The binding site on the DUF2188 domain-containing protein from an unclassified Sphingomonas posed a problem of mixed chemistry. Aromatic and aliphatic side chains, which favor burial, lay beside hydroxyls and a carboxylate, which need polar partners when water is displaced. The binder was a nanobody, numbered here sequentially along its chain. All structures and binding effects were computed, and none was measured.

Target sequence: MGQALYYVVSDDGRWKVRHSGADYPYLTRPMALSAAIDAAHSSGSRGHEAEVLVQDEGGAWHTEWAYGRDPYPPED

Starting nanobody: QVQLVESGGGLVQPGGRLRLSCAASGFTSNTFIVQWYRQSPGTERELVAAILIGNGRADYGDSVKGRFTISRDNAKTTVYLEMNSLKPEDTATYYCSAIKALRRYWGRGTQVTVSS

Backbone model:
């Protein structure tokens, strides 16, 4: 089974989940993050290495949620 | 199979109030997002409001913030859009959309017309 990576991105104040070359828009960062975690959980349940990645202030990506590492639904 | 049915559209005067409903069925859990979009002829669909079904968190587009309220019933099978202080520019077909695991589902839409 392969990786399933979900990126929470902001472009001109618009939030999206980016996955497999497609963008899915959301009104806010919390909405995008929740959607990404839901999708990653679904992929992880099917055997993929699933992660949600976000950018820090410096633009570096880090894993915010990973299947098998973090609880679902996520705690605050 | 997932199904979304909108209702509650109609003709209303400026300054008026209207409540739209979106009945959602076929979902196996409460881990989905419902969004309201609207579209006027010749324009792109505008995302106006969204709710996380699981915890009730609601977010709004700038054009409707303070005038519209999105909510869900206790059974989490119906989502409402309460529209207050309606303006002629709110005239559009309103569509309910649901997202689960990044898969999007659409309703057929309901017409809202704001005119004197």
């Amino acid at each position: 089974m392969g990786q399933a990576l979900y990126y929470v991105v902001s472009d001109d104040g618009r939030w999206k989940v980016r996955h497999s070359g497609a963008d899915y828009p959301y009104l806010t960062r919390p909405m995008a993050l929740s959607a990404a975690i839901d999708a990653a959980h679904s992929s992880g349940s099917r055997g993929h290495e699933a992660e949600v990645l976000v950018q820090d202030e410096g633009g570096a990506w880090h894993t915010e949620w990973a299947y098998g590492r973090d609880p679902y639904p996520p705690e605050d | 199979q997932v199904q979304l049915v909108e209702s509650g559209g109609g003709l209303v005067q400026p300054g008026g109030r209207l409540r739209l409903s979106c009945a959602a069925s076929g979902f196996t859990s409460n881990t989905f997002i419902v969004q309201w979009y609207r579209q006027s002829p010749g324009t792109e669909r505008e995302l106006v409001a969204a709710i996380l079904i699981g915890n009730g968190r609601a977010d709004y587009g700038d054009s409707v913030k303070g005038r519209f309220t999105i909510s869900r019933d206790n059974a989490k099978t119906t989502v409402y859009l309460e529209m207050n202080s309606l303006k002629p520019e709110d005239t559009a077909t309103y569509y309910c959309s649901a997202i689960k695991a990044l898969r999007r589902y659409w309703g057929r839409g309901t017409q809202v017309t704001v005119s004197s």

Each mutant was made from the best design so far, the incumbent, and compared with it. All mutations were in the nanobody.

The first mutant changed Arg57 to Leu in CDR2, where the arginine lay against the target's Pro30. As a result, predicted affinity decreased. Leucine still touched Pro30, and the binder's Ala50 reached the target's Leu27, so no lost contact explained the decline. Arginine's length or polar tip may have suited the position better.

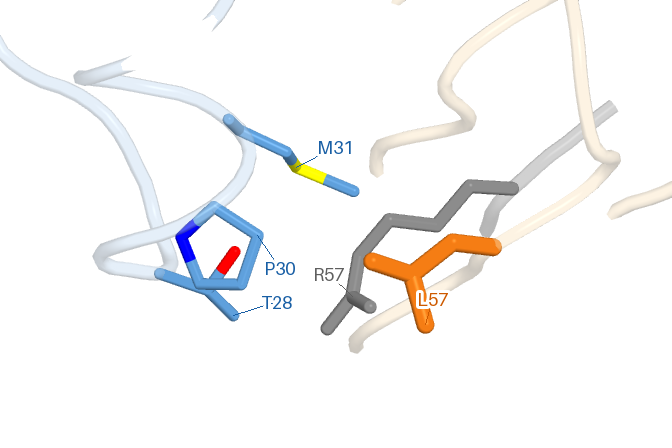
Arg57 to Leu near the target's Thr28, Pro30 and Met31, with the old side chain gray, the new one orange and target residues blue. The close-ups each come from a single predicted structure, whose polar contacts are dashed; some don't hold up in repeat predictions, and the text doesn't count them.

The next mutant combined Ala50 to Pro, Ile51 to Ala and Leu52 to Ala in CDR2. Ala50 and Leu52 rested on the target's Met31, Leu52 also met Ser34, and Ile51 only grazed Met31. One would expect this variant to bind far more weakly than the incumbent. No reliable pose emerged. Proline may have distorted the strand, or the alanines may have removed needed bulk.

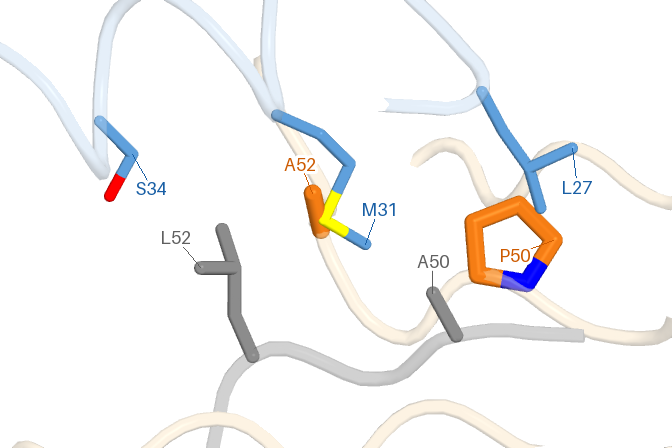
Leu52 to Ala and Ala50 to Pro, overlaid on the earlier pose beside the target's Leu27, Met31 and Ser34.

Leu52 to Asn was then tested alone, at the position contacting the target's Met31 and Ser34. When this mutation was modeled, the complex was greatly stabilized, and the mutant became the incumbent. Asn52 kept only the Met31 contact, while the binder's Gln35 gained a hydrogen bond to the backbone of the target's Pro25. A compact amide probably suited the surroundings of the serine better than leucine and may have let the binder settle differently.

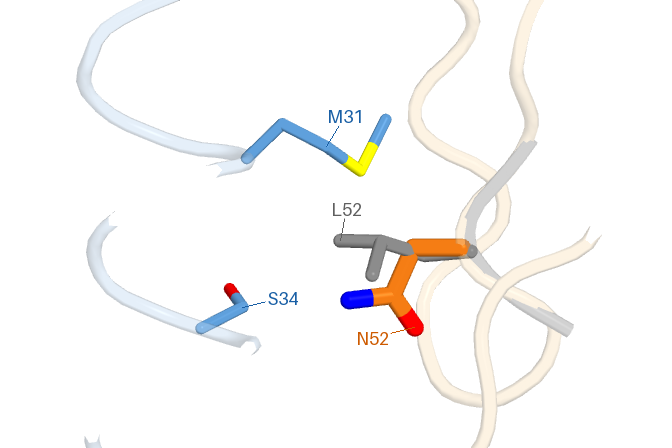
Leu52 to Asn beside the target's Met31 and Ser34.

Arg57 to Tyr was combined with Ala101 to Val and Leu102 to Ile in CDR3. Arg57 now touched the target's Pro30 and Met31, and Ala101 made a backbone hydrogen bond to Asp38. Leu102 nestled among the target's Tyr6, Val17, His19, Tyr24, Ala35 and Ala39. The variant was predicted to leave the binder much less able to bind, with no dependable pose. Adjacent beta-branched residues could have strained CDR3, but the loss of arginine was also a plausible cause.

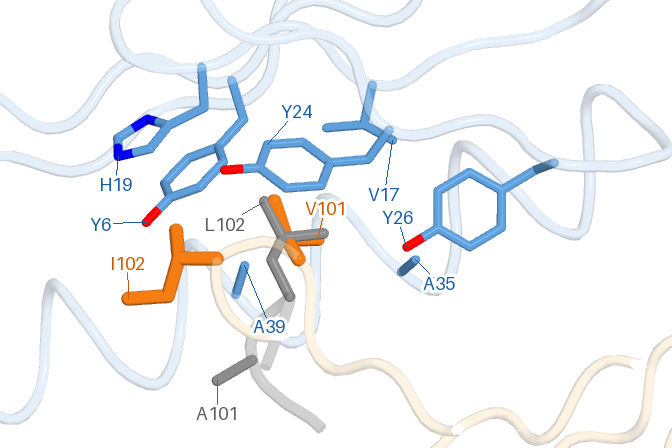
Leu102 to Ile and Ala101 to Val, with target residues including Tyr6, Val17, His19 and Tyr24.

Arg57 to Leu was revisited in the Asn52 background, where the arginine covered the target's Pro30 and Met31. As a result, computed affinity fell sharply. Leucine retained both contacts, while the binder's Asn52 left Met31 and hydrogen-bonded to Ser34. The declines in both backgrounds suggested that nonpolar contact alone did not replace what arginine supplied.

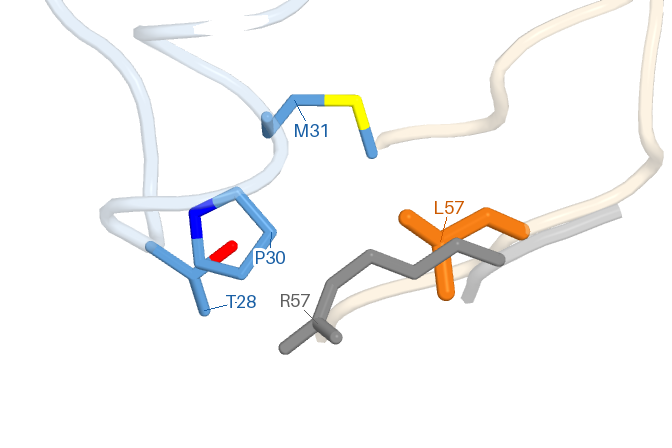
Arg57 to Leu beside the target's Thr28, Pro30 and Met31.

Another mutant joined Ile33 to Thr in CDR1 with Ile99 to Leu and Ala101 to Pro in CDR3. Ile33 contacted the target's Met31 and Ala35, Ile99 brushed Tyr26, and the Ala101 backbone bonded to Asp38. This variant would be expected to bind much more weakly than the incumbent. It could not be placed with confidence. Proline lacks a backbone hydrogen to donate, and threonine brought polarity to a nonpolar patch, but no mutation could be singled out.

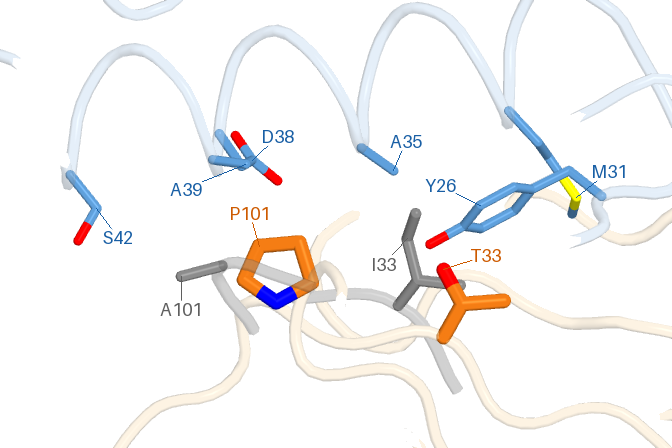
Ala101 to Pro and Ile33 to Thr, with target residues including Tyr26, Met31, Ala35 and Asp38.

Ala58 to Thr altered a CDR2 residue with no persistent target contact. The modeled complex was essentially unaffected, and the incumbent was retained. Threonine also stayed clear of the target, which probably explained the tolerance.

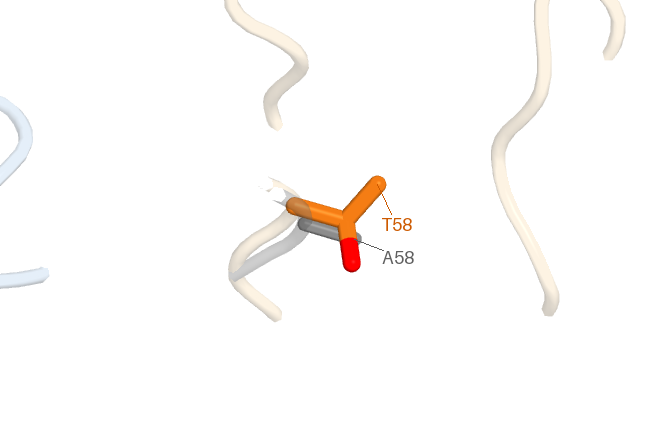
Ala58 to Thr, with no target residue near enough to be drawn.

Thr31 to Ile in CDR1 was combined with Arg57 to Val and Lys100 to Ser. Thr31 touched the target's Tyr72, Arg57 lay on Pro30 and Met31, and Lys100, in CDR3, formed a salt bridge with Asp38. The variant was predicted to be far less able to bind, and its pose was uncertain. Removing the aspartate's charged partner along with Arg57 may have been responsible.

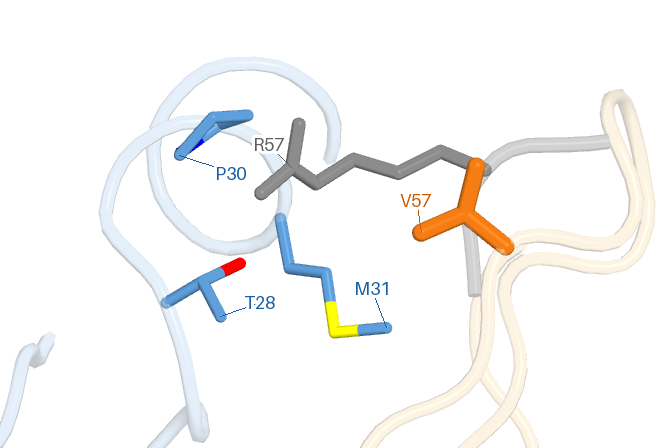
Arg57 to Val near the target's Thr28, Pro30 and Met31.

Ile99 to Leu was next examined alone, at a residue in marginal contact with the target's Tyr26. As a result, predicted affinity decreased. Leucine made the same faint contact, so the interface offered no explanation. Isoleucine's branching may have helped to shape the base of CDR3.

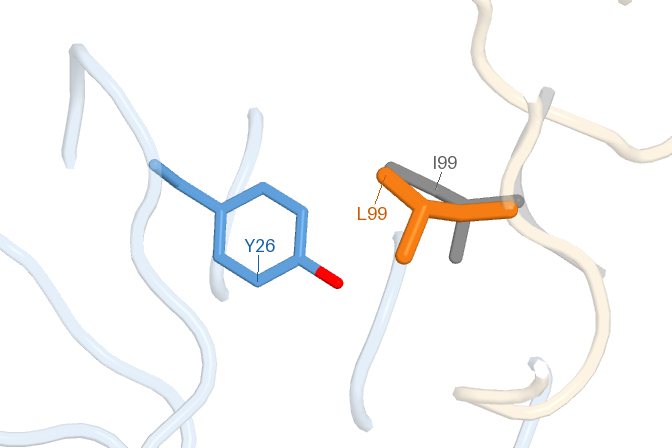
Ile99 to Leu beside the target's Tyr26.

Ile51 to Leu made the same exchange in CDR2, where the isoleucine skimmed the target's Met31. One would expect this variant to bind about as tightly as the incumbent, which stayed in place. Leucine remained peripheral to Met31, and either isomer apparently sufficed.

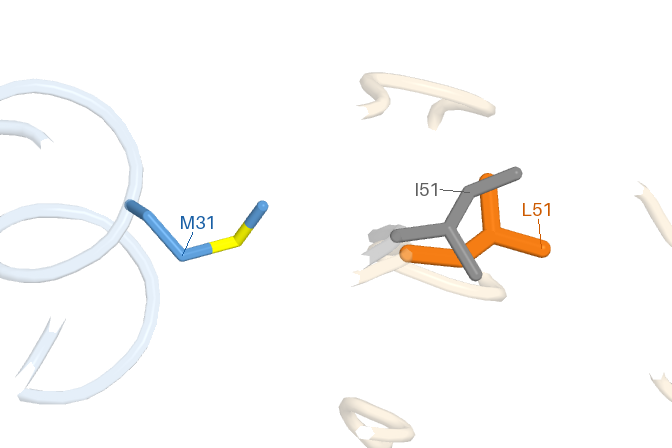
Ile51 to Leu near the target's Met31.

The following mutant carried Thr31 to Lys, Ile33 to Val and Gly54 to Arg. Thr31 lay against the target's Tyr72 and Ile33 against Met31 and Ala35, while Gly54, in CDR2, had no stable contact. When these mutations were modeled, the complex was stabilized, and all were carried into a new incumbent. Lys31 touched the target's Asp38 and Tyr72 and hydrogen-bonded to His41, and Val33 rested on Tyr26 and Met31. Arg54 formed a salt bridge with Asp38 and a hydrogen bond to Tyr72.

The binder's Lys100 and Ala101 released Asp38. Meanwhile, its Asn52 bonded to the target's Ser34, Ile99 reached Tyr24, and the Leu102 backbone bonded to Tyr24. Fuller polar pairing around the aspartate was a likely source of the gain, although no mutation was isolated.

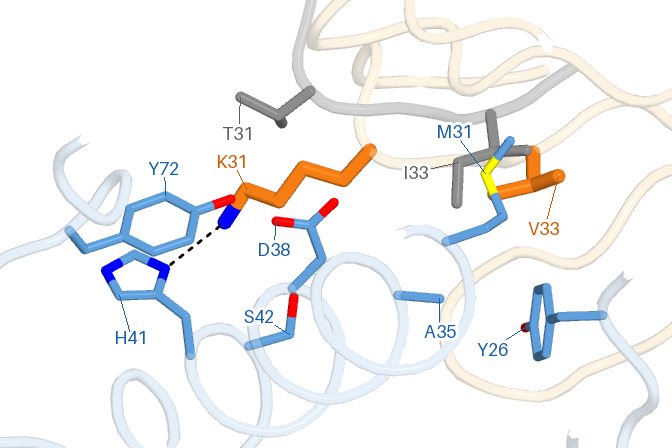
Ile33 to Val and Thr31 to Lys, with target residues including Tyr26, Met31, Asp38, His41 and Tyr72.

Leu102 to Gly removed a side chain that contacted the target's Tyr6, Val17, His19 and Tyr24. The variant was predicted to leave the binder about as able to bind, and it was not adopted. Glycine preserved only the backbone hydrogen bond to Tyr24, suggesting that the leucine's extensive packing contributed little on balance.

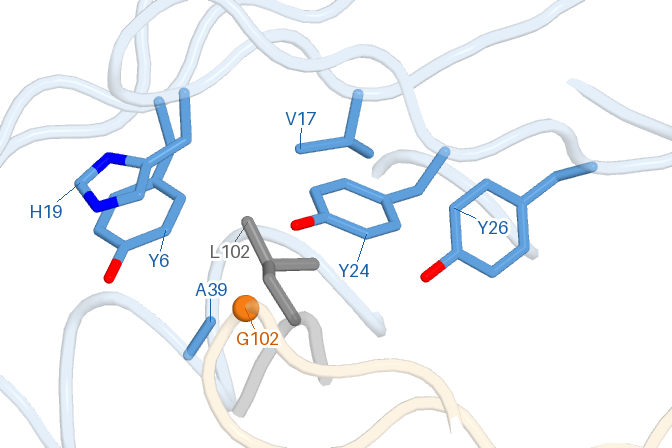
Leu102 to Gly, with target residues including Tyr6, Val17, His19 and Tyr24.

Val33 to Ala, Ile51 to Lys and Leu102 to Ala were introduced together. Val33 sat on the target's Tyr26 and Met31, Ile51 lay at the edge of Met31, and Leu102 occupied the patch around Tyr24. As a result, computed affinity dropped steeply, and no credible pose was found. Because glycine had been tolerated at position 102, lost bulk at 33 or a charge at the usually inward-facing position 51 seemed the likelier cause.

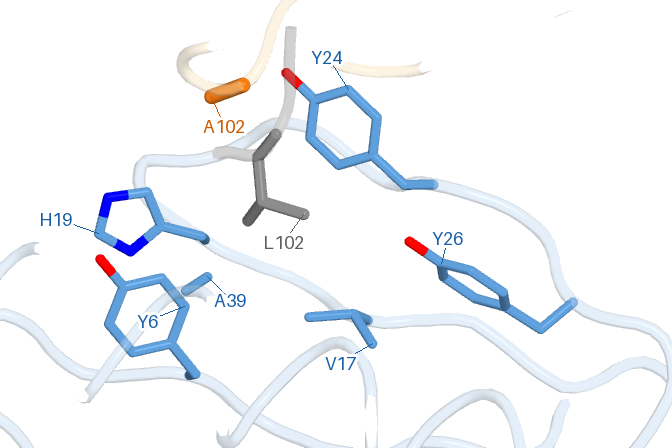
Leu102 to Ala, overlaid on the earlier pose near the target's Tyr6, Val17, His19 and Tyr24.

A further mutant combined Lys31 to Tyr, Arg54 to His and Leu102 to Met. Lys31 and Arg54 both engaged the target's Asp38 and Tyr72, Lys31 also bonded to His41, and Leu102 lay by Tyr24. One would expect this variant to bind far more weakly than the incumbent. Tyr31 spread over the target's Ser34 and Tyr72 to Pro74, His54 touched only Pro73, and Met102 stayed in the leucine's patch. The binder's Lys100 regained its salt bridge with Asp38, while its Arg104 left Pro25. The new contacts probably failed to offset the polar bonds lost at 31 and 54.

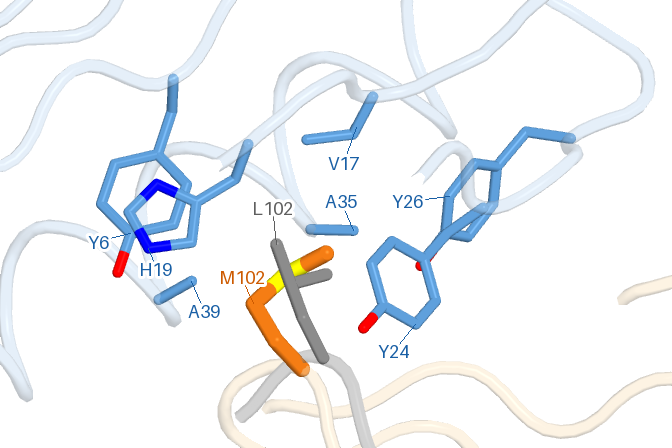
Leu102 to Met, with target residues including Tyr6, Val17, Tyr24 and Ala39.

Asn52 to Arg replaced the amide that touched the target's Met31 and hydrogen-bonded to Ser34. When it was modeled, the complex was strongly destabilized. Arg52 contacted both residues, bonded to the Ser34 backbone and formed a salt bridge with Asp38. However, the binder's Lys31 lost its bond to His41, and Arg54 no longer lay against Asp38. Another long cation probably crowded an aspartate that already had partners.

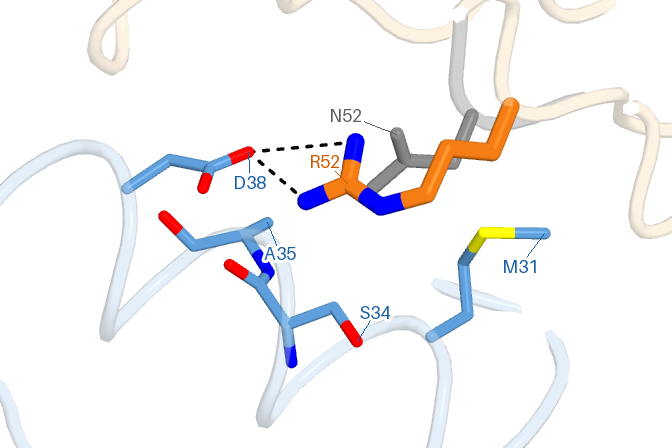
Asn52 to Arg beside the target's Met31, Ser34, Ala35 and Asp38.

Leu102 to Phe enlarged the side chain facing the target's Tyr6, Val17, His19 and Tyr24. The variant was predicted to be about as able to bind, and leucine was kept. Phenylalanine exchanged the Val17 contact for Ala39 and preserved the backbone bond to Tyr24. As with glycine, that bond may have mattered more than side-chain size.

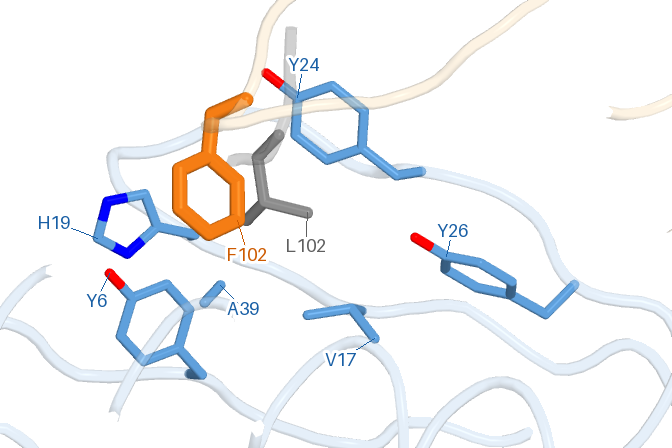
Leu102 to Phe, with target residues including Tyr6, His19, Tyr24 and Ala39.

The best design overall carried Thr31 to Lys, Ile33 to Val, Leu52 to Asn and Gly54 to Arg. It was predicted to bind far better than the starting nanobody, with a confidently modeled interface.

Final nanobody: QVQLVESGGGLVQPGGRLRLSCAASGFTSNKFVVQWYRQSPGTERELVAAINIRNGRADYGDSVKGRFTISRDNAKTTVYLEMNSLKPEDTATYYCSAIKALRRYWGRGTQVTVSS

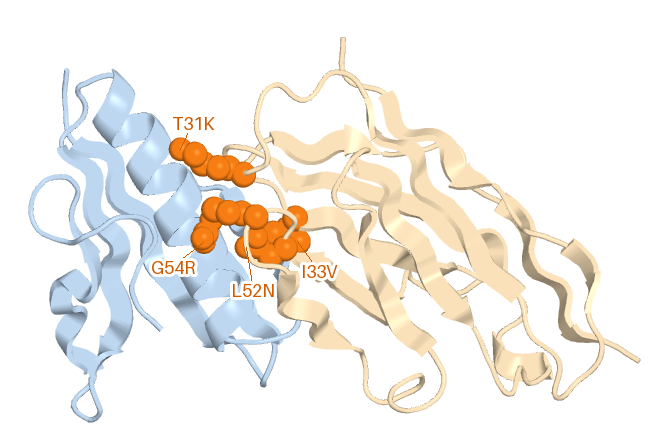
The final complex, with the target pale blue, the binder pale orange and side chains that differ from the start as orange spheres.

The predictions favored a compact polar residue at binder position 52, beside the target's Met31 and Ser34, where asparagine outperformed leucine and arginine. They favored Lys31 and Arg54 around the target's Asp38, His41 and Tyr72, together with Val33 on Tyr26 and Met31, although these were supported only as a set. Arg57 over the target's Pro30 and Ile99 near its Tyr24 and Tyr26 were each preferred to leucine. The binder's Gln35, Leu47, Asp59 and Arg104 engaged the target's stretch from Pro25 to Met31 but were never varied. Position 102 accepted glycine or phenylalanine with its backbone bond intact. The predictions argued against crowding Asp38 with a further cation and, less specifically, against combined mutations that introduced proline or stripped bulk near the target's Met31.